Changing a minibinder at the edge of a hydrolase strand

The target, 1,4-dihydroxy-2-naphthoyl-CoA hydrolase from Actinomycetes: MTFSYRSRVEWMDTDAAGIYHNSTVVRFVESAEAALVREWGLGSVYFPRVPRVRYEVDFLAPLYFGQEVTTELSVARVGSSSLRFDFTVRGAAFDGREAVVAARGSYVVVHIDRSTGQACAWPPEWAERFGGQLASVREGLSPNSAR

The starting binder, 94 residues long: SDALRAALRRLLSSDGRLRLRADGNEVEPTYSRRRRVFRMTIRSRERDADGRFIDLNPARLTRIQRFILDNFGAAVRRSGAPAPPFFGRLEDLR

Computed backbone of the complex, before any changes:
Amino acid sequence: MTFSYRSRVEWMDTDAAGIYHNSTVVRFVESAEAALVREWGLGSVYFPRVPRVRYEVDFLAPLYFGQEVTTELSVARVGSSSLRFDFTVRGAAFDGREAVVAARGSYVVVHIDRSTGQACAWPPEWAERFGGQLASVREGLSPNSAR
Amino acid sequence: SDALRAALRRLLSSDGRLRLRADGNEVEPTYSRRRRVFRMTIRSRERDADGRFIDLNPARLTRIQRFILDNFGAAVRRSGAPAPPFFGRLEDLR
Repeated sequence: MTFSYRSRVEWMDTDAAGIYHNSTVVRFVESAEAALVREWGLGSVYFPRVPRVRYEVDFLAPLYFGQEVTTELSVARVGSSSLRFDFTVRGAAFDGREAVVAARGSYVVVHIDRSTGQACAWPPEWAERFGGQLASVREGLSPNSAR
Repeated sequence: SDALRAALRRLLSSDGRLRLRADGNEVEPTYSRRRRVFRMTIRSRERDADGRFIDLNPARLTRIQRFILDNFGAAVRRSGAPAPPFFGRLEDLR
């Protein structure tokens, strides 16, 4: 199941020419993740316990100051102490340009025990929420990427 | 600036991948000229002194890592889109 989140390219995201910095993708995906986590009822307790450990991002087209952005986020894999999210960042038609896929990729987060900093299993009630999102994504074979 | 240009030239050489390590993070850009795809992989490679996972944060990247992340794709992306003035075109890096 894909979760969609709307945002916008802000001036702070761009260089002097008004073209977004590629690192802004992190703001888009983490904002989408935060919104999804709020829908799970996990509010402020999630992020301090869930560091990001890997991003893989394909950059396909630029985005421009003021352009509306839709970030599509899905749970691609649920491990015992980890999650992989897949994402697509889309720019709306803007300033005479057609809509684009600006970036596409995945990232991995790990659940930790705050006192030890070590990986630990997801609370069962959190994993239930992840499973609900995963059901339609896992319809195929193994995780969406080849080996 | 000269270091940044040198890093970009190394990335674009036929010798392949560029790995930029700092503060437990590793940035590995890959560019396919044929597919016009710039891929960036960022990993937390290390743990702190107590063995704890280090949260991956673009703000902790070095100036060169951040420059590569933020600007390389724009500089090599096709064609009618202007490169940011700071970064030039691939030809300018040779």

The site centres on the target strand from Val53 to Phe59, with nearby loops and a helix. The binder lays its third strand alongside, while the following loop and its second helix reach the surroundings. All structures and binding outcomes here are computed, and none has been measured. Each trial changes the best design so far and is compared with it.

We begin with isoleucine 42 to glutamate and glycine 51 to threonine. Both old residues hydrogen-bond through their backbones, to the target's Tyr55 and Gln118 respectively. For this variant, the predicted strength of binding shrinks. No reliable pose emerges. Glutamate may suit the strand poorly, or the loop may need glycine's flexibility.

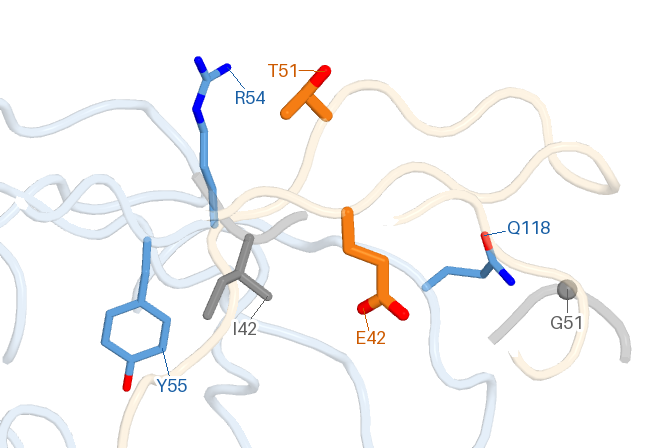
Isoleucine 42 to glutamate and glycine 51 to threonine, overlaid on the earlier pose, with old side chains gray, new ones orange, and target Arg54, Tyr55 and Gln118 blue. Throughout, dashed lines are the polar contacts of just the one model drawn; the text goes by what most predictions agree on, which may be fewer bonds.

Next come phenylalanine 38 to lysine and arginine 43 to methionine. Phe38 pairs backbones with the target's Phe59 and rests against it, while Arg43 lies against the target's like-charged Arg54. The modelled interaction is weakened, and the binder's placement is uncertain. Perhaps a charge beside Phe59 costs more than easing the repulsion gains.

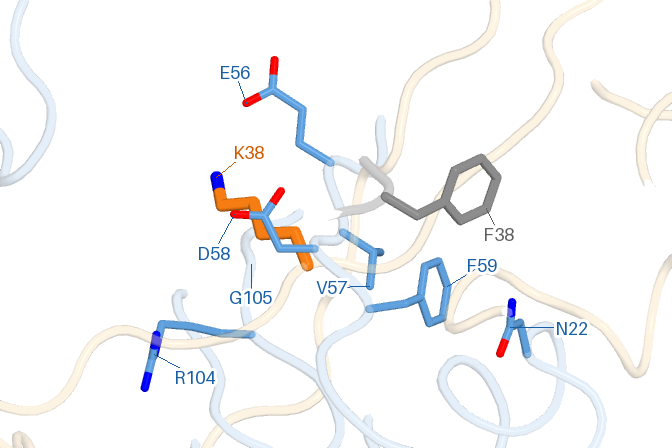
Phenylalanine 38 to lysine, overlaid on the earlier pose, near target Asn22 and Glu56 to Phe59.

Now take threonine 41 to serine, where the threonine leans on the target's Glu56. The binder bearing serine is predicted to perform like the best design so far. Serine only grazes target Tyr55 and Glu56, and the binder's Asp70 loses its hydrogen bonds to target Ser23. Those contacts seem dispensable, but we keep threonine.

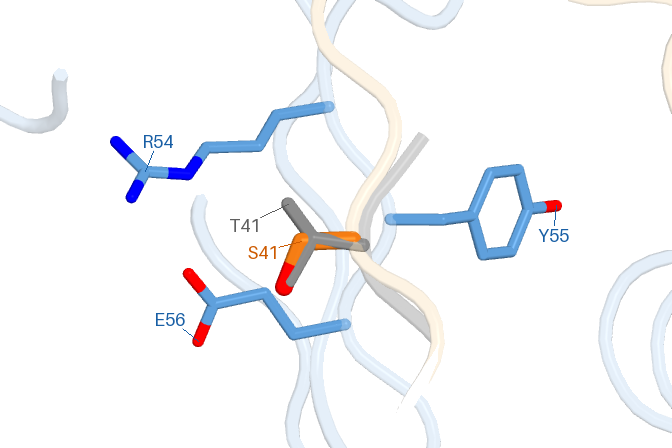
Threonine 41 to serine, with target Arg54, Tyr55 and Glu56.

We try arginine 36 to glutamate with arginine 43 to tyrosine. Arg36 has no lasting target contact, and Arg43 neighbours the target's Arg54. Predicted binding weakens, with no dependable pose. Again, removing the like charge brings no net gain, though the accompanying change could be responsible.

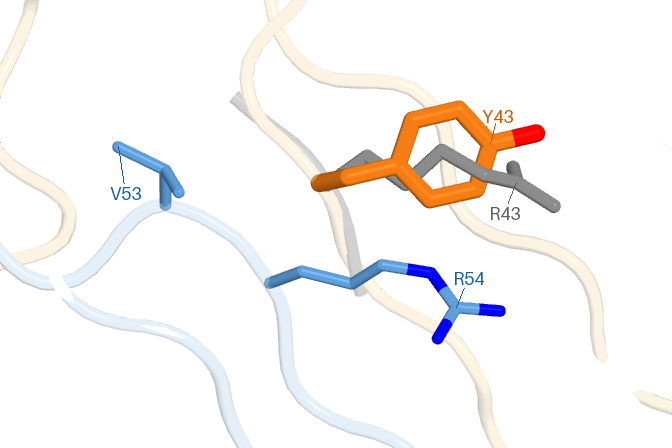
Arginine 43 to tyrosine, with target Val53 and Arg54.

Consider phenylalanine 38 to arginine with isoleucine 42 to valine. The old residues pair backbones with the target's Phe59 and Tyr55, and Phe38 also packs against Phe59. The computed interaction is weakened, and the model cannot settle on a placement. As valine is a mild substitution, suspicion falls on the charge at 38, although it is never tested alone.

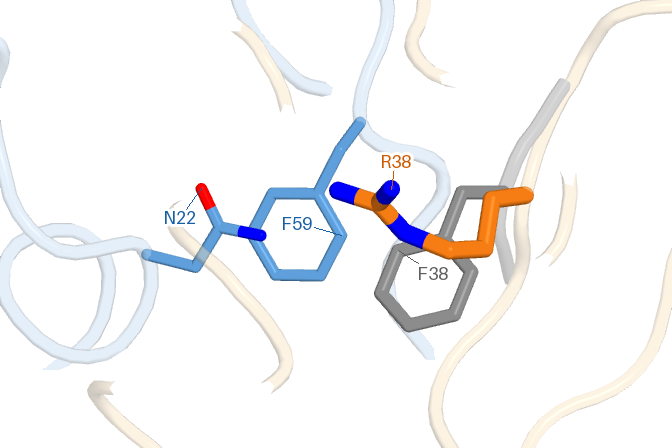
Phenylalanine 38 to arginine, with target Asn22 and Phe59.

We return to the contact with target Glu56 for threonine 41 to valine. This binder is predicted to outperform the best design so far, and valine is carried forward. It touches the same glutamate, so the contacts offer no explanation. Valine's preference for strands may help a little.

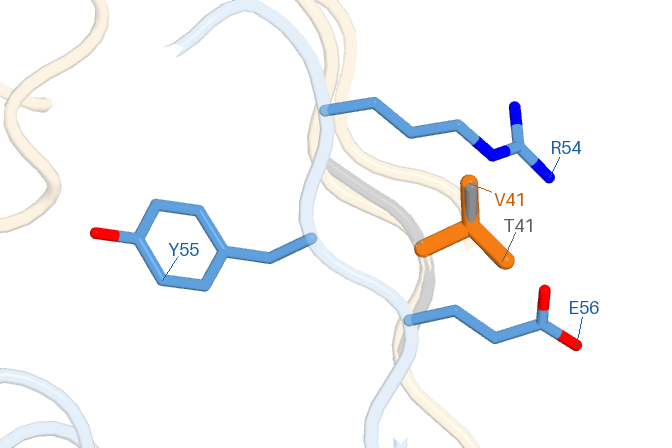
Threonine 41 to valine, with target Arg54, Tyr55 and Glu56.

Next are valine 41 to glutamine and leucine 56 to alanine. Val41 meets the target's Glu56, while Leu56 bonds to the backbone of target Arg52 and nestles along Arg52 to Tyr55. The expected strength of binding shrinks, and the pose is unresolved. Alanine probably cannot fill leucine's space, though glutamine may contribute.

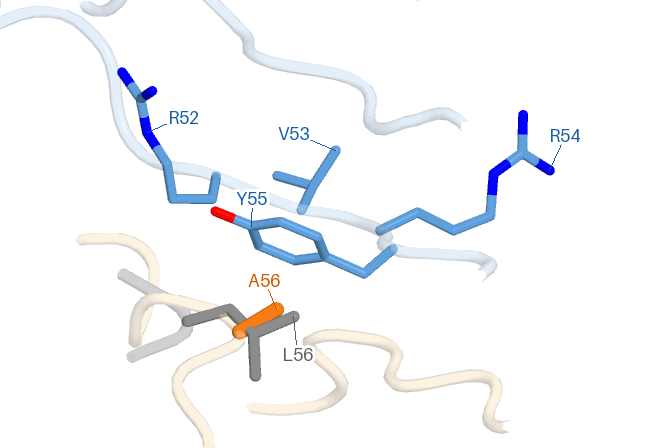
Leucine 56 to alanine, with target Arg52 to Tyr55.

Now we make phenylalanine 53 to proline and arginine 89 to histidine. Phe53 contacts the target's Val53, Val110, Ile112 and Ala119 and pairs backbones with Gly117, while Arg89 brushes target Asp15. The predicted interaction is strengthened, and both changes stay.

The pose shifts. Pro53 sits against target Pro51 and Ile112, and His89 hydrogen-bonds to target Asp15. The binder's Arg52 trades target Ser115 and Thr116 for Ile112 and Arg114, its Arg47 bonds to the backbone of target Gly117, and its Gly51 releases target Gln118. Proline may stiffen the loop usefully, but we cannot credit either change alone.

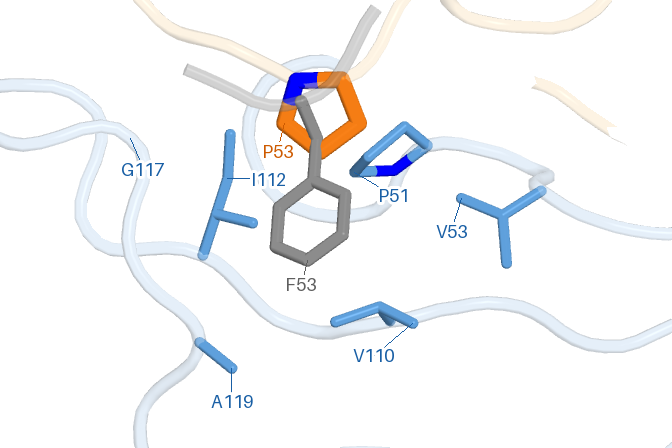
Phenylalanine 53 to proline, with target Pro51, Val53, Val110, Ile112, Gly117 and Ala119.

We move to methionine 40 to glutamate with phenylalanine 86 to glutamine. Met40 pairs with the backbone of target Val57 and touches Phe59, and Phe86 skims target Phe59 through Pro62. This binder is predicted to fall far below the best design so far, and it has no trustworthy pose. A charge near Phe59, the loss of an aromatic ring, or both could be the cause.

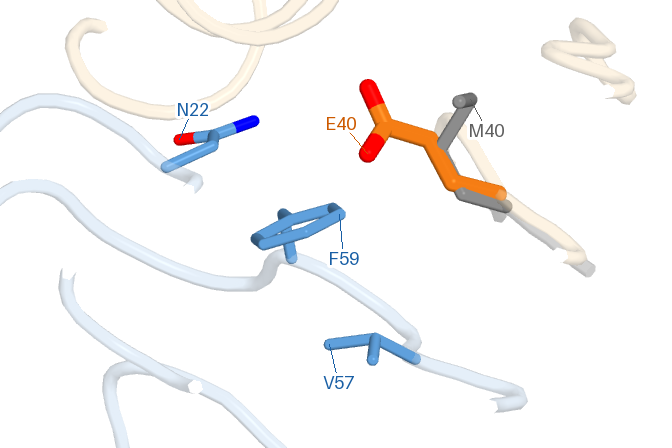
Methionine 40 to glutamate, with target Asn22, Val57 and Phe59.

Take arginine 39 to isoleucine. The arginine lies across the target's Glu56 and Asp58, forming salt bridges with both. Predicted binding drops sharply, and the placement is in doubt. Isoleucine suits a strand but cannot balance those negative charges, which probably explains the loss.

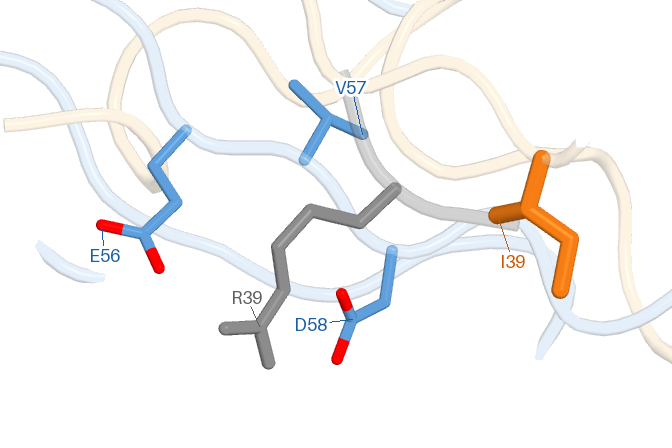
Arginine 39 to isoleucine, overlaid on the earlier pose, with target Glu56, Val57 and Asp58.

Arginine 39 to tyrosine changes the same partner of target Glu56 and Asp58. The modelled interaction is greatly weakened, again without a reliable pose. Bulk and a hydroxyl are apparently no substitute for positive charge.

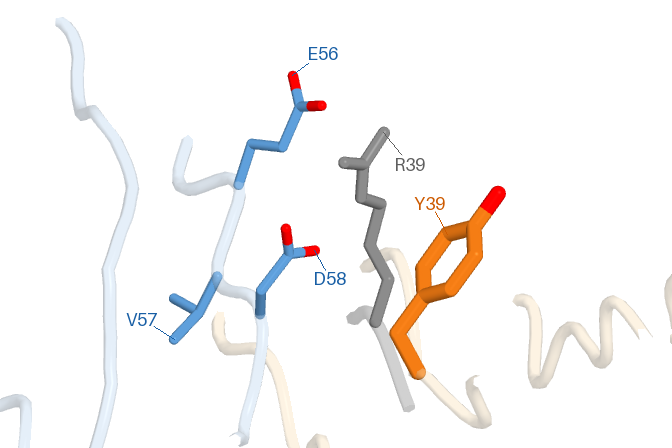
Arginine 39 to tyrosine, overlaid on the earlier pose, with target Glu56, Val57 and Asp58.

Next is proline 53 to serine, where the ring rests against the target's Pro51 and Ile112. This binder is predicted to do far worse than the best design so far, and it cannot be placed with confidence. Serine likely lacks the nonpolar surface that both proline and phenylalanine offer, and it may loosen the loop.

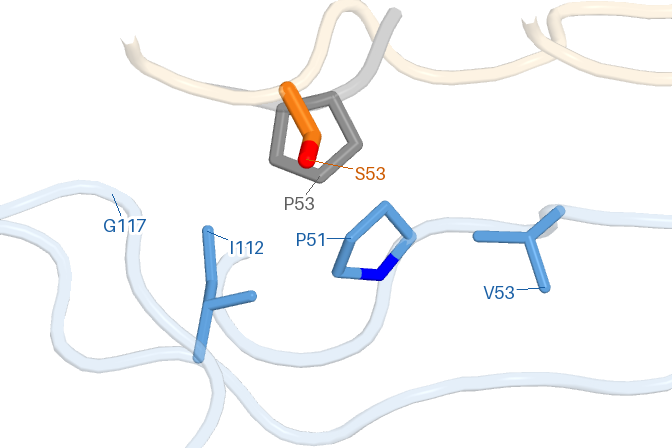
Proline 53 to serine, with target Pro51, Val53, Ile112 and Gly117.

In the second helix we try proline 58 to alanine, where the proline touches the target's Val26. The predicted strength of binding grows greatly, and alanine is carried forward. Ala58 contacts target Glu30 and hydrogen-bonds to it through the backbone. Proline has no amide hydrogen to donate, so supplying one plausibly explains the gain. The binder's Leu61 takes over from Leu56 against target Tyr55, and its Leu69 settles on target Phe59, while its Thr62 and Gln65 lose hydrogen bonds to target Ser23.

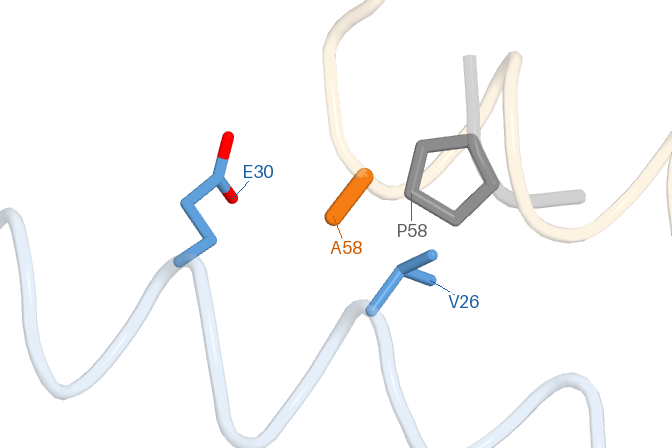
Proline 58 to alanine, with target Val26 and Glu30.

Now comes phenylalanine 38 to leucine, at the backbone and packing contact with target Phe59. The computed interaction is preserved. Leucine keeps both contacts, though the binder's Phe86 leaves target Asn22. A nonpolar side chain seems sufficient, aromatic or not. We retain phenylalanine.

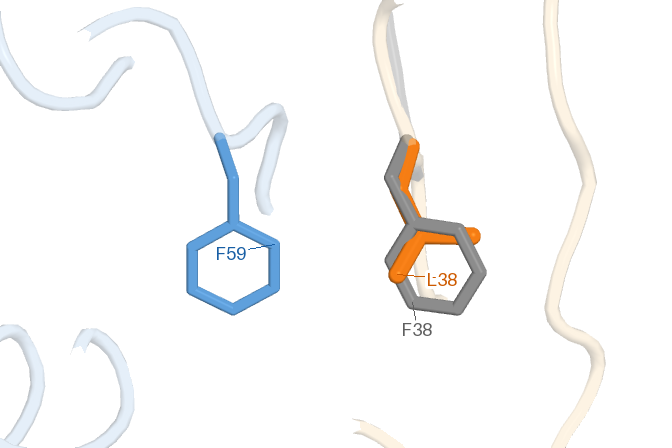
Phenylalanine 38 to leucine, with target Phe59.

Next door is valine 37 to isoleucine, where the valine rests on the target's Asp58 and Leu60. This binder is expected to match the best design so far. Isoleucine meets the same residues, so its extra carbon appears to add little, and valine stays.

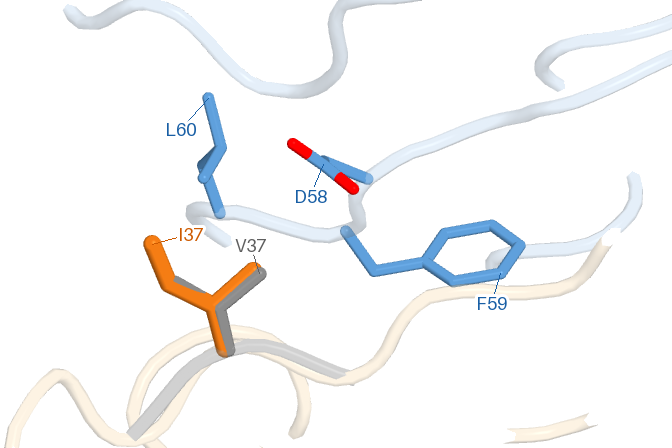
Valine 37 to isoleucine, with target Asp58, Phe59 and Leu60.

We combine alanine 22 to leucine with phenylalanine 38 to leucine. Ala22 has no steady target partner, and Phe38 meets target Phe59. The predicted strength of binding persists. Leu22 likewise finds no partner, and Leu38 holds the Phe59 contacts. The target's Arg52 gains packing from binder Leu61 but loses a salt bridge with binder Asp55, perhaps an even trade. Neither change is kept.

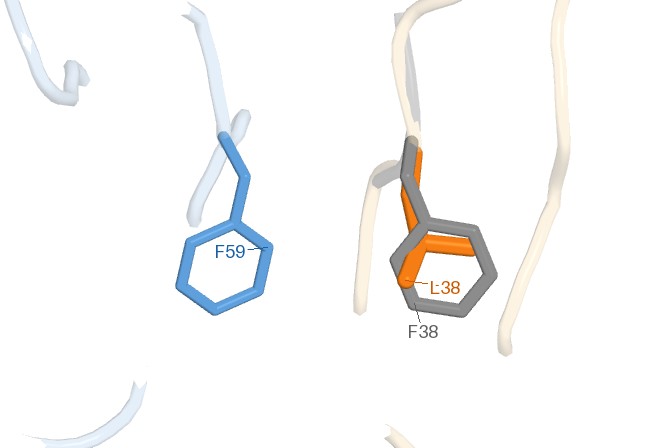
Phenylalanine 38 to leucine, with target Phe59.

Consider methionine 40 to glutamine with valine 41 to threonine. Met40 pairs backbones with target Val57, and Val41 touches target Glu56. The modelled interaction is preserved. Gln40 maintains the pairing and reaches target Phe59, while Thr41 only brushes target Arg54 to Glu56. Position 40 evidently accepts a neutral polar residue, and valine's earlier advantage is either modest or offset here. We adopt neither change.

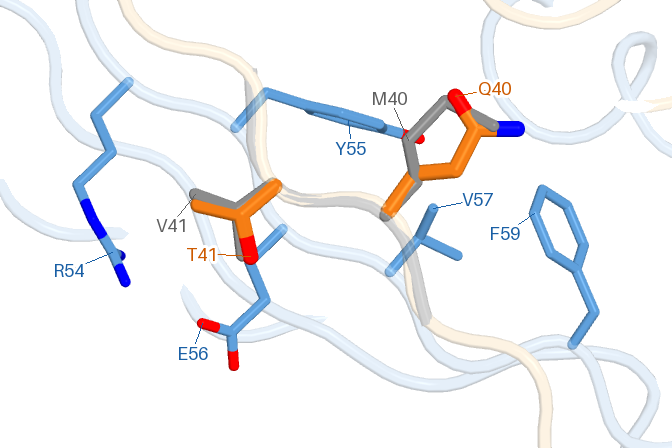
Methionine 40 to glutamine and valine 41 to threonine, with target Arg54 to Val57 and Phe59.

We turn to arginine 78 to glutamate, at a helix position without steady target contact. This binder is predicted to perform like the best design so far. Glutamate also stays clear of the target, which probably makes the charge reversal harmless, although binder Arg39 stops packing against target Glu56. Arginine remains.

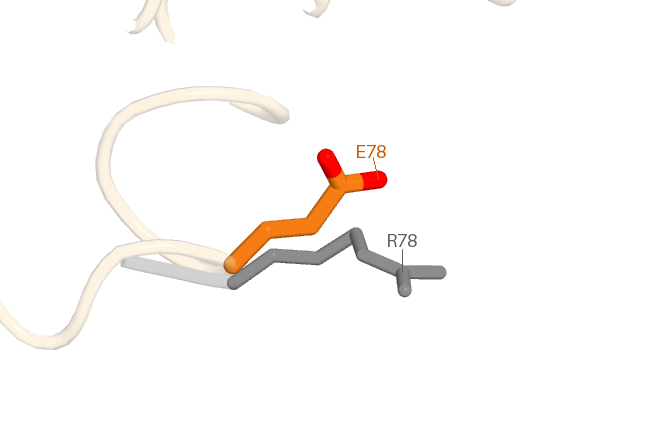
Arginine 78 to glutamate, with no target residue close enough to draw.

The overall best design carries threonine 41 to valine, phenylalanine 53 to proline, proline 58 to alanine and arginine 89 to histidine. It is predicted to bind far better than the start, with a confidently modelled interface.

Its sequence is: SDALRAALRRLLSSDGRLRLRADGNEVEPTYSRRRRVFRMVIRSRERDADGRPIDLNAARLTRIQRFILDNFGAAVRRSGAPAPPFFGHLEDLR

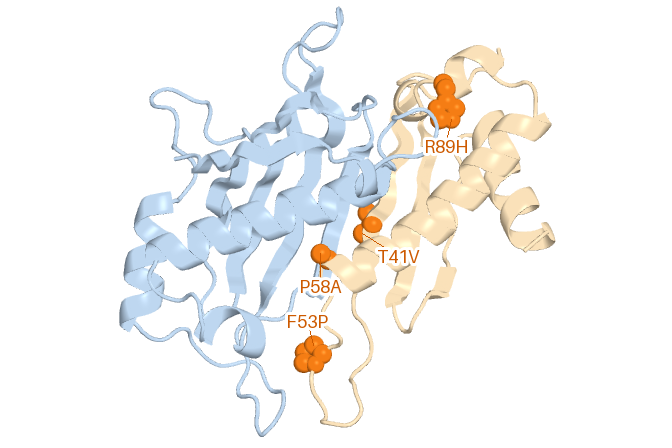
The whole final complex, with the target pale blue, the binder pale orange and the changed side chains as orange spheres.

So what does this target want? The predictions favor a binder strand that pairs through positions 38, 40, 42 and 44 with the backbones of target Phe59, Val57, Tyr55 and Val53. They favor arginine at binder position 39, facing target Glu56 and Asp58, a nonpolar residue at 38, and small branched side chains at 37 and 41. Beyond the strand, they favor proline at binder position 53 against target Pro51 and Ile112, and alanine at 58 with its backbone available to target Glu30. The best model also packs binder Leu56, Leu61, Leu69 and Phe86 against the target.

The clearest things to avoid in the binder are an uncharged residue at 39, serine at 53 and proline at 58. The predictions also caution against charges at 38, 40 or 42 and against shortening Leu56, though those warnings rest on paired changes.